Student: What is the target, and where does the binder sit on it?

Tutor: It is enzyme EIIA of a trehalose- and glucose-specific phosphotransferase system from Lactobacillaceae. The binder, a nanobody, covers a patch of loops, short helices and strands where hydrophobic residues lie beside acidic ones. Every structure and binding effect here is a prediction from evaluating modelled interfaces, not a measurement.

Student: Here is the target sequence: MKKAPAGQLTAPVTGHYLPIEQVTDEVFASKAVGDGFAIVPDEMTNTINAPVDGVVSSIFPTKHAILIKTKQGVEVLIHMGIDTVELQGAPFEMQVEADFKVKAGEPLVTIDWAQLKAADKANTIMVVSSNATFTPAEPLPAAVTTDSVIGQFDLSAE

And the starting nanobody, numbered sequentially rather than by an antibody scheme: QVQLVESGGGLVQAGGSLRLSCAASGFTGTVWRMEWYRQAPGKEREGVAEISSNGHGTRYADSVKGRFTISRDNAKNTVYLQMNSLKPEDTAVYYCNVHEHSLEMPKKDYWGQGTQVTVSA

Folding the sequences together gives this model.
Amino acid sequence: MKKAPAGQLTAPVTGHYLPIEQVTDEVFASKAVGDGFAIVPDEMTNTINAPVDGVVSSIFPTKHAILIKTKQGVEVLIHMGIDTVELQGAPFEMQVEADFKVKAGEPLVTIDWAQLKAADKANTIMVVSSNATFTPAEPLPAAVTTDSVIGQFDLSAE
Amino acid sequence: QVQLVESGGGLVQAGGSLRLSCAASGFTGTVWRMEWYRQAPGKEREGVAEISSNGHGTRYADSVKGRFTISRDNAKNTVYLQMNSLKPEDTAVYYCNVHEHSLEMPKKDYWGQGTQVTVSA
């Protein structure tokens, strides 16, 4: 009856897969923001791509986080770095606007990695949902590219 | 405006029990961690217990393990400290410390005014 989330989740950036429980930020690691995964970027490129098809429903004023809503109603938060709200948008250049339709792999935002380093902010990219359960792909290598399938979100009961 | 109201302190004989509570209100974000600290006269404030947002992650100072239990009621935004087998060394002002998170603002924390616990020999 309800379709599984359209499309698989792909890595938003090239780097290394990190289970959400292993993120150094306790709010994310406890899943208080939601279930999902993280990537530690290798910083060879500076673009963060949509991990899923959907509509950009919100861009936070400080540009450190973007919300995408899938056709099935999964709310997907992409959060760039740890504590990067404190940088007040300085490292981030949006490639999309609210209400844009996006497909997995399309650019969302570019990041100035040097500004994160200068401010001693971790570069971890979190992809989480407050209304879906994350299932990792099998197999799922530790090193991933933006073509890599990471897994899927399925809407939670309730 | 954020308010933390502590209660449950008092005078108790060694071996006795007390239950502290701290009711938290006025947050715009999510309260994701709640803690109890204590400060004895002439000593530094020290952590006693902490509890995660869902109530399952708990940690305790070694000096209180097995005697104290932290719990929370998220519907009331209230954290509790059940203190059993109290010792004179537990005499201190006990403070709650509550951590707020929102995606739009930096993390911040708040402290209560403290409640006195006195354990007589």

What holds them together?

Tutor: Mostly CDR3. Its Leu103 rests against the target's Val33, Phe60 and Leu77, with a backbone hydrogen bond to His64. The binder's Lys107 forms salt bridges with Asp25 and Asp83 and leans on Val27, while His101 touches Val27, Glu104 touches Phe60 and Pro106 touches Glu86. In CDR1, Trp32 lies against the target's Glu26 and Val27, and Arg33 pairs with Glu26. We compare each step with the parent, the best design so far.

Student: What does Leu103→Gln + Lys107→Ile do?

Tutor: It is predicted to bind more weakly, with no reliable pose. Glutamine brings a polar group to a greasy patch, and isoleucine cannot pair with the target's aspartates. Either could be responsible.

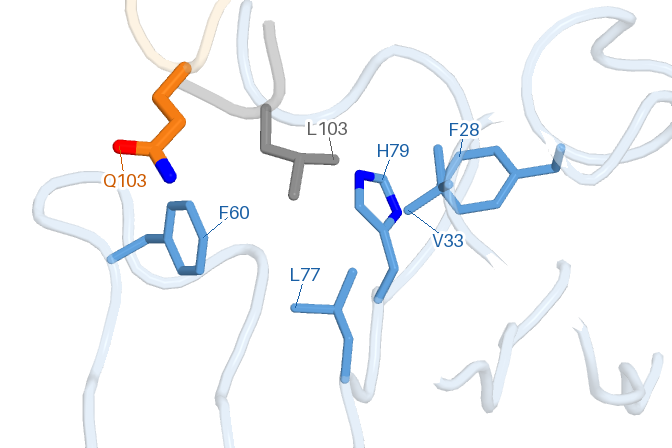
Leu103→Gln overlaid on the parent's pose near the target's Val33, Phe60 and Leu77, with the old side chain gray, the new one orange and target residues blue. These views use one predicted model apiece and draw its polar contacts as dashes; the text goes by what most predictions agree on, which may be fewer bonds.

Student: And Leu103→Phe + Lys107→His?

Tutor: Again the prediction is weaker binding, and the placement is uncertain. Phenylalanine is hydrophobic but bulkier than leucine, while histidine, short and mostly neutral, probably cannot replace lysine's salt bridges.

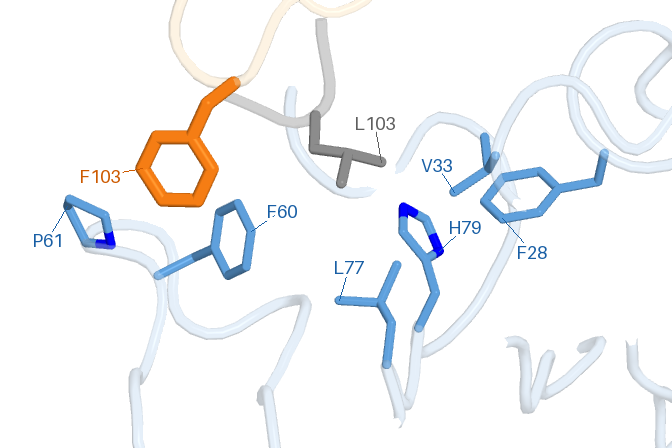
Leu103→Phe overlaid on the parent's pose near the target's Phe28, Phe60 and Leu77.

Student: What about Leu103→Asn + Glu104→Trp?

Tutor: This pair is also expected to bind more weakly. Both original residues touch the target's Phe60, so a small polar residue beside a large ring may spoil that fit, but there is no dependable pose to inspect.

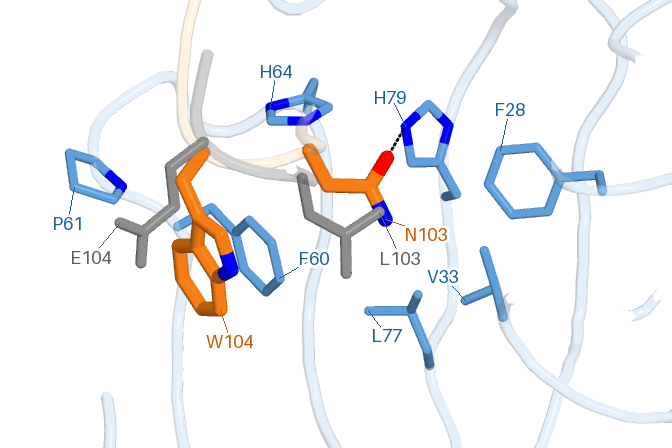
Leu103→Asn + Glu104→Trp by the target's Phe60, Pro61 and His64.

Student: How does Ser52→Tyr fare in CDR2?

Tutor: It is predicted to bind more tightly and becomes the parent. Serine makes no lasting contact, whereas the longer tyrosine reaches the target's Ser30, plausibly filling empty space. The binder's Asn54 also gains a hydrogen bond to the Ser30 backbone, and Leu103 exchanges Leu77 for Phe28.

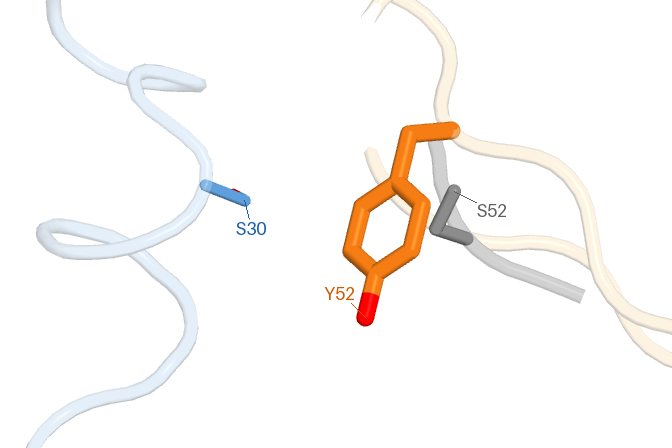
Ser52→Tyr beside the target's Ser30.

Student: What happens with Leu103→Arg?

Tutor: Predicted binding is far weaker, and no clear pose emerges. The parent's leucine nestles against the target's Phe28, Val33 and Phe60, where a long, charged side chain is probably hard to bury.

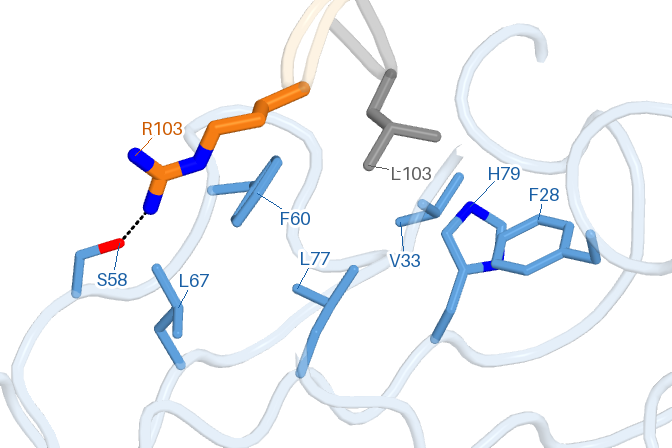
Leu103→Arg among the target's Phe28, Val33, Phe60 and Leu77.

Student: And Tyr52→Phe + Leu103→Glu?

Tutor: That is modelled to bind more weakly. Phe52 still meets the target's Ser30. Glu103 keeps Phe60 and the backbone bond, and adds hydrogen bonds to His64 and His79, but loses Phe28 and Val33. The new bonds may not repay burying a charge, though the missing tyrosine hydroxyl could also matter.

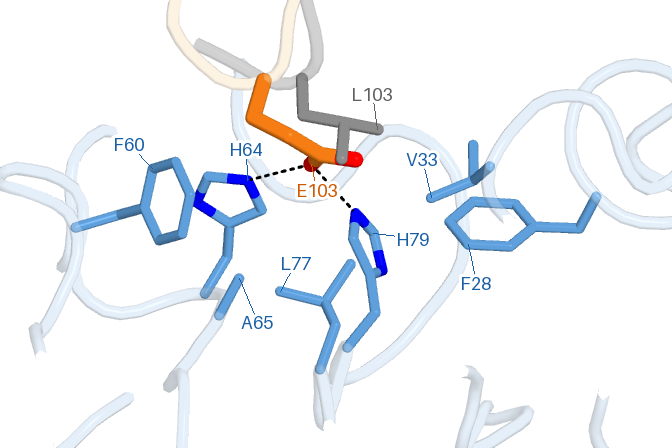
Leu103→Glu near the target's Phe60, His64 and His79.

Student: What of Leu103→Val + Glu104→Asp?

Tutor: Predicted binding is about the same, so the parent stays. Val103 loses the target's Phe28 and Val33 but retains Phe60 and the backbone bond to His64, and Asp104 still touches Phe60. A smaller hydrophobic residue seems tolerable, at least in this pairing.

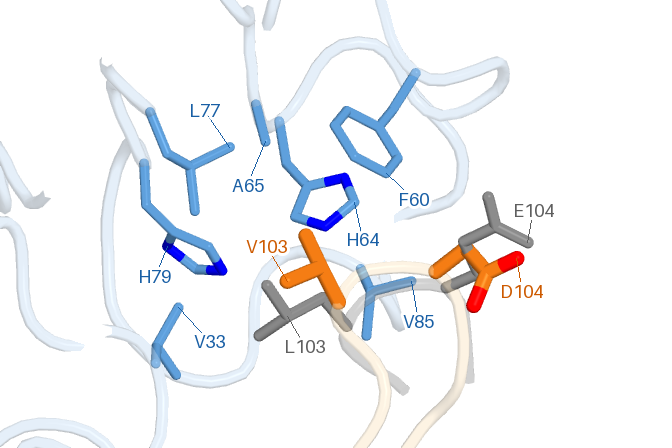
Leu103→Val + Glu104→Asp around the target's Phe60 and His64.

Student: How about Asn54→Gly + Met105→Ser?

Tutor: The model shows essentially no change in binding. Glycine gives up asparagine's hydrogen bonds to the backbone of the target's Ser30 and Lys31, along with its contact with Ala32. Position 105 only grazes Val85 either way. Those hydrogen bonds appear dispensable, perhaps because water serves as well.

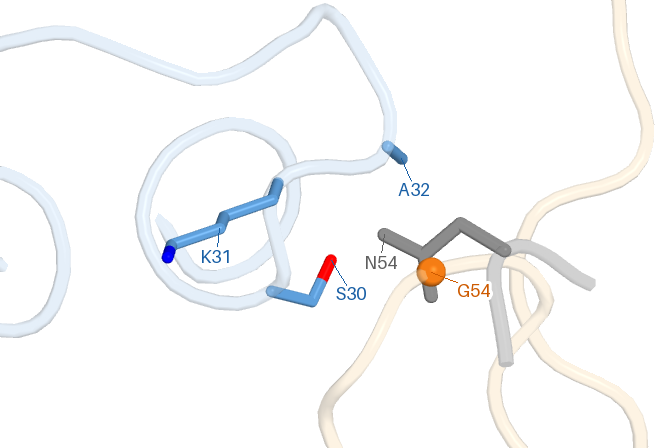
Asn54→Gly beside the target's Ser30, Lys31 and Ala32.

Student: And Asn54→Asp + Leu103→Val?

Tutor: It is predicted to bind more weakly, without a settled pose. Since Val103 is tolerated alongside Asp104, suspicion falls on Asp54, whose charge might sit badly near the target's backbone carbonyls. Neither mutation is isolated, though.

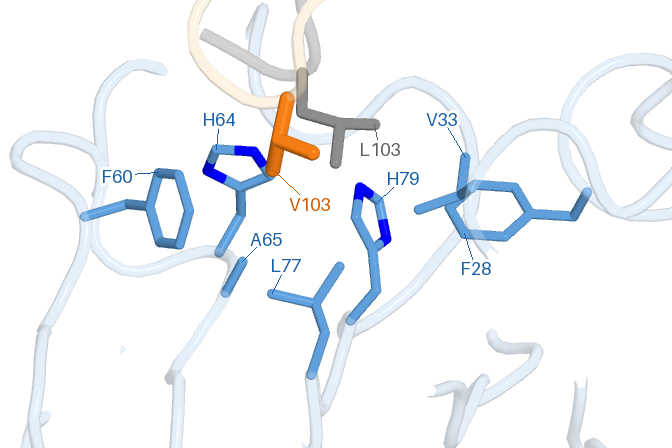
Leu103→Val near the target's Val33, Phe60 and His64.

Student: What does Tyr52→Arg + Leu103→Ile give?

Tutor: Much weaker predicted binding, with no trustworthy placement. Arginine replaces the ring lying against the target's Ser30 with a flexible, charged chain, and isoleucine branches closer to the backbone than leucine. Either might upset the fit.

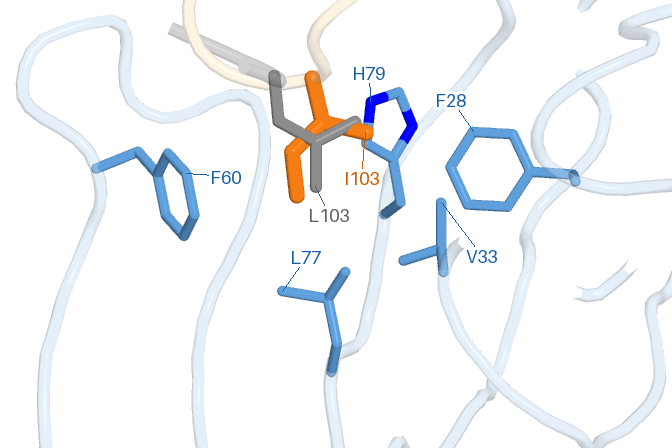
Leu103→Ile among the target's Phe28, Val33, Phe60 and Leu77.

Student: What about Thr30→Ile + His101→Tyr?

Tutor: The pair is expected to bind more tightly, and both mutations carry forward. Where His101 reaches only the target's Val27, Tyr101 also covers Phe28 and Val33. Leu103 leaves those residues and returns to Leu77. In CDR1, Ile30 brushes Ala32, where threonine has no steady partner. Broader hydrophobic coverage is a likely reason, though this step cannot divide the credit.

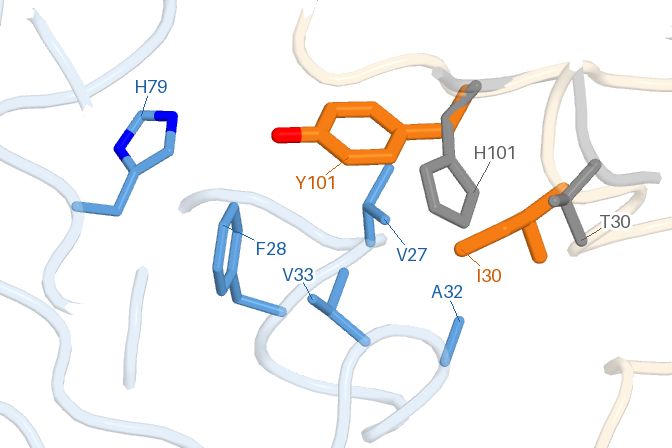
Thr30→Ile + His101→Tyr by the target's Val27, Phe28, Ala32 and Val33.

Student: And Tyr52→Arg + Lys107→Phe?

Tutor: Binding is predicted to be far weaker, and the pose is unresolved. The binder loses both the ring at the target's Ser30 and the charge that pairs with Asp25 and Asp83. Phenylalanine has little to offer those acids, but Arg52 may share the blame.

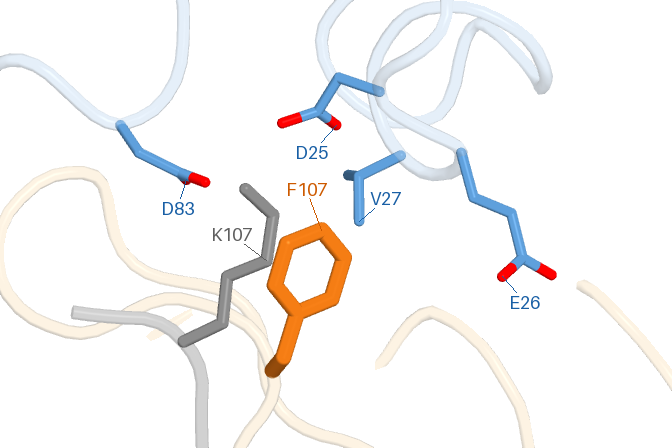
Lys107→Phe near the target's Asp25, Val27 and Asp83.

Student: How does Ser53→Leu + Asn54→Val do?

Tutor: It is modelled to bind more tightly and takes over as the parent. Val54 trades a hydrogen bond to the target's Ser30 backbone for packing against Lys31, whose long carbon chain can suit a nonpolar neighbor. Leu53 has no stable contact, whereas serine skims Ala32, so the contacts explain the gain only partly.

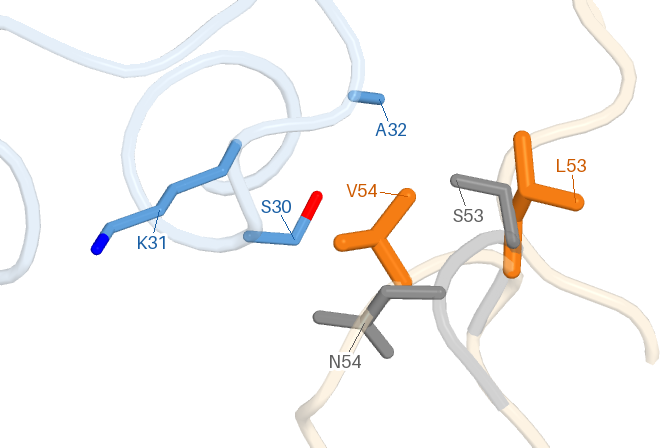
Ser53→Leu + Asn54→Val beside the target's Ser30, Lys31 and Ala32.

Student: What happens with Ile30→Gln?

Tutor: The prediction is weaker binding. In the current parent Ile30 sits against the target's Ala32. Glutamine loses that contact, and the binder's Val54 picks it up, apparently without compensating. Alanine's methyl group seems to favor a nonpolar partner at position 30.

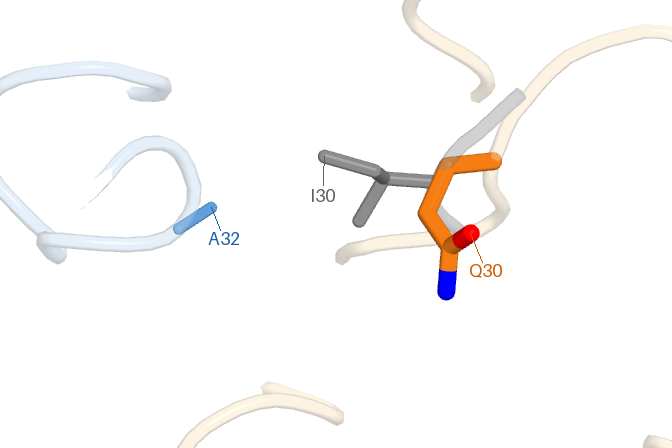
Ile30→Gln next to the target's Ala32.

Student: And His99→Lys + Glu104→Phe?

Tutor: This is expected to bind much more weakly. Phe104 keeps the target's Phe60 and adds Pro61, while neither histidine nor lysine at 99 makes steady contact with the target. The contacts do not explain the drop.

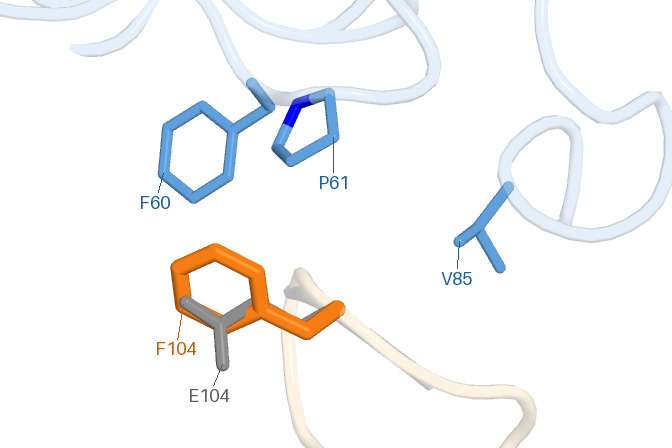
Glu104→Phe by the target's Phe60, Pro61 and Val85.

Student: What about Glu50→Leu + Glu104→Phe?

Tutor: Predicted binding is roughly unchanged, and the parent stays. Phe104 again meets the target's Phe60 and Pro61, position 50 remains out of contact, and Tyr52 gains packing on Glu26. This suggests that Lys99 causes the previous loss, perhaps by disturbing CDR3, unless Leu50 is offsetting a cost of Phe104.

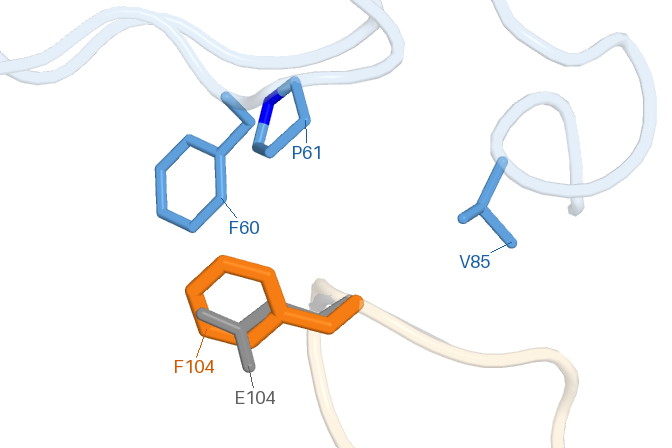
Glu104→Phe near the target's Phe60 and Pro61.

Student: How does Ile30→Val + Leu103→Arg fare?

Tutor: It is predicted to bind far more weakly, and no convincing pose forms. Valine shortens the side chain facing the target's Ala32, but arginine, replacing the leucine on Phe60 and Leu77, is the likelier cause, given its large effect alone.

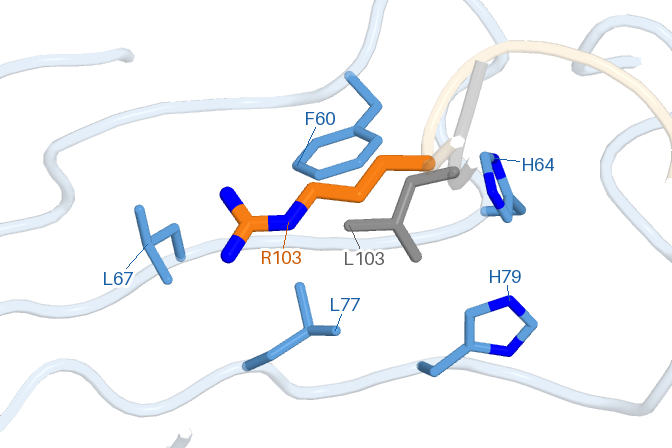
Leu103→Arg near the target's Phe60, His64 and Leu77.

Student: And Tyr101→Ile?

Tutor: Modelled binding is much weaker. Isoleucine keeps the target's Val27 but loses Phe28 and Val33, and Leu103 shifts toward them, abandoning Leu77. This resembles the earlier arrangement with His101, suggesting that the position needs tyrosine's reach as well as hydrophobicity.

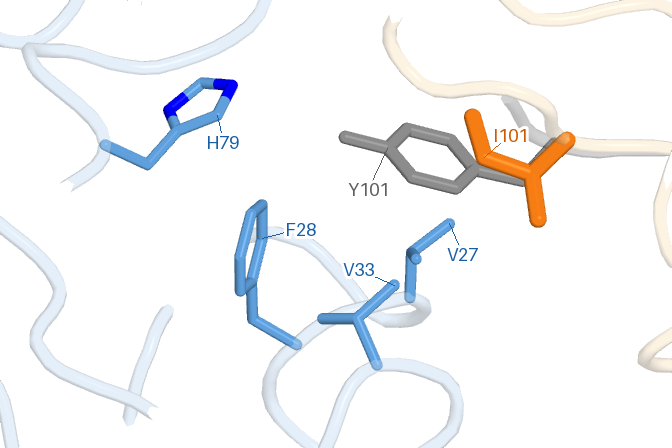
Tyr101→Ile by the target's Val27, Phe28 and Val33.

Student: Which design comes out best overall?

Tutor: The one carrying Thr30→Ile + Ser52→Tyr + Ser53→Leu + Asn54→Val + His101→Tyr. It is predicted to bind far more tightly than the start, with moderate confidence in its interface. Its sequence is: QVQLVESGGGLVQAGGSLRLSCAASGFTGIVWRMEWYRQAPGKEREGVAEIYLVGHGTRYADSVKGRFTISRDNAKNTVYLQMNSLKPEDTAVYYCNVHEYSLEMPKKDYWGQGTQVTVSA

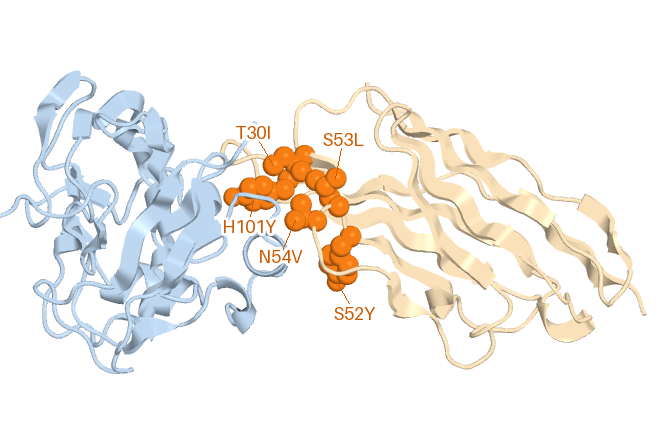
The final complex, with the target pale blue, the binder pale orange and side chains that differ from the start as orange spheres.

Student: So what does this target want from a binder?

Tutor: The predictions favor a hydrophobic center in CDR3: tyrosine at 101 spanning the target's Val27, Phe28 and Val33, and leucine at 103 against Phe60 and Leu77, its backbone bonded to His64. Around that, they favor nonpolar Ile30 on the target's Ala32, and Tyr52 lying on Ser30 and hydrogen bonding to Glu26. Val54 on Lys31 helps as a pair with Leu53.

The best design also keeps Lys107 against the target's Asp25 and Asp83, though that lysine is only ever replaced alongside another mutation. Trp32 and Arg33 at Glu26, and Pro106 at Glu86, persist but are untested. Positions 104 and 105 seem more forgiving.

The predictions argue most directly against arginine at 103, isoleucine at 101 and glutamine at 30. On the evidence of paired mutations, they also discourage other polar residues at 103, arginine at 52, aspartate at 54, lysine at 99 and loss of the positive charge at 107.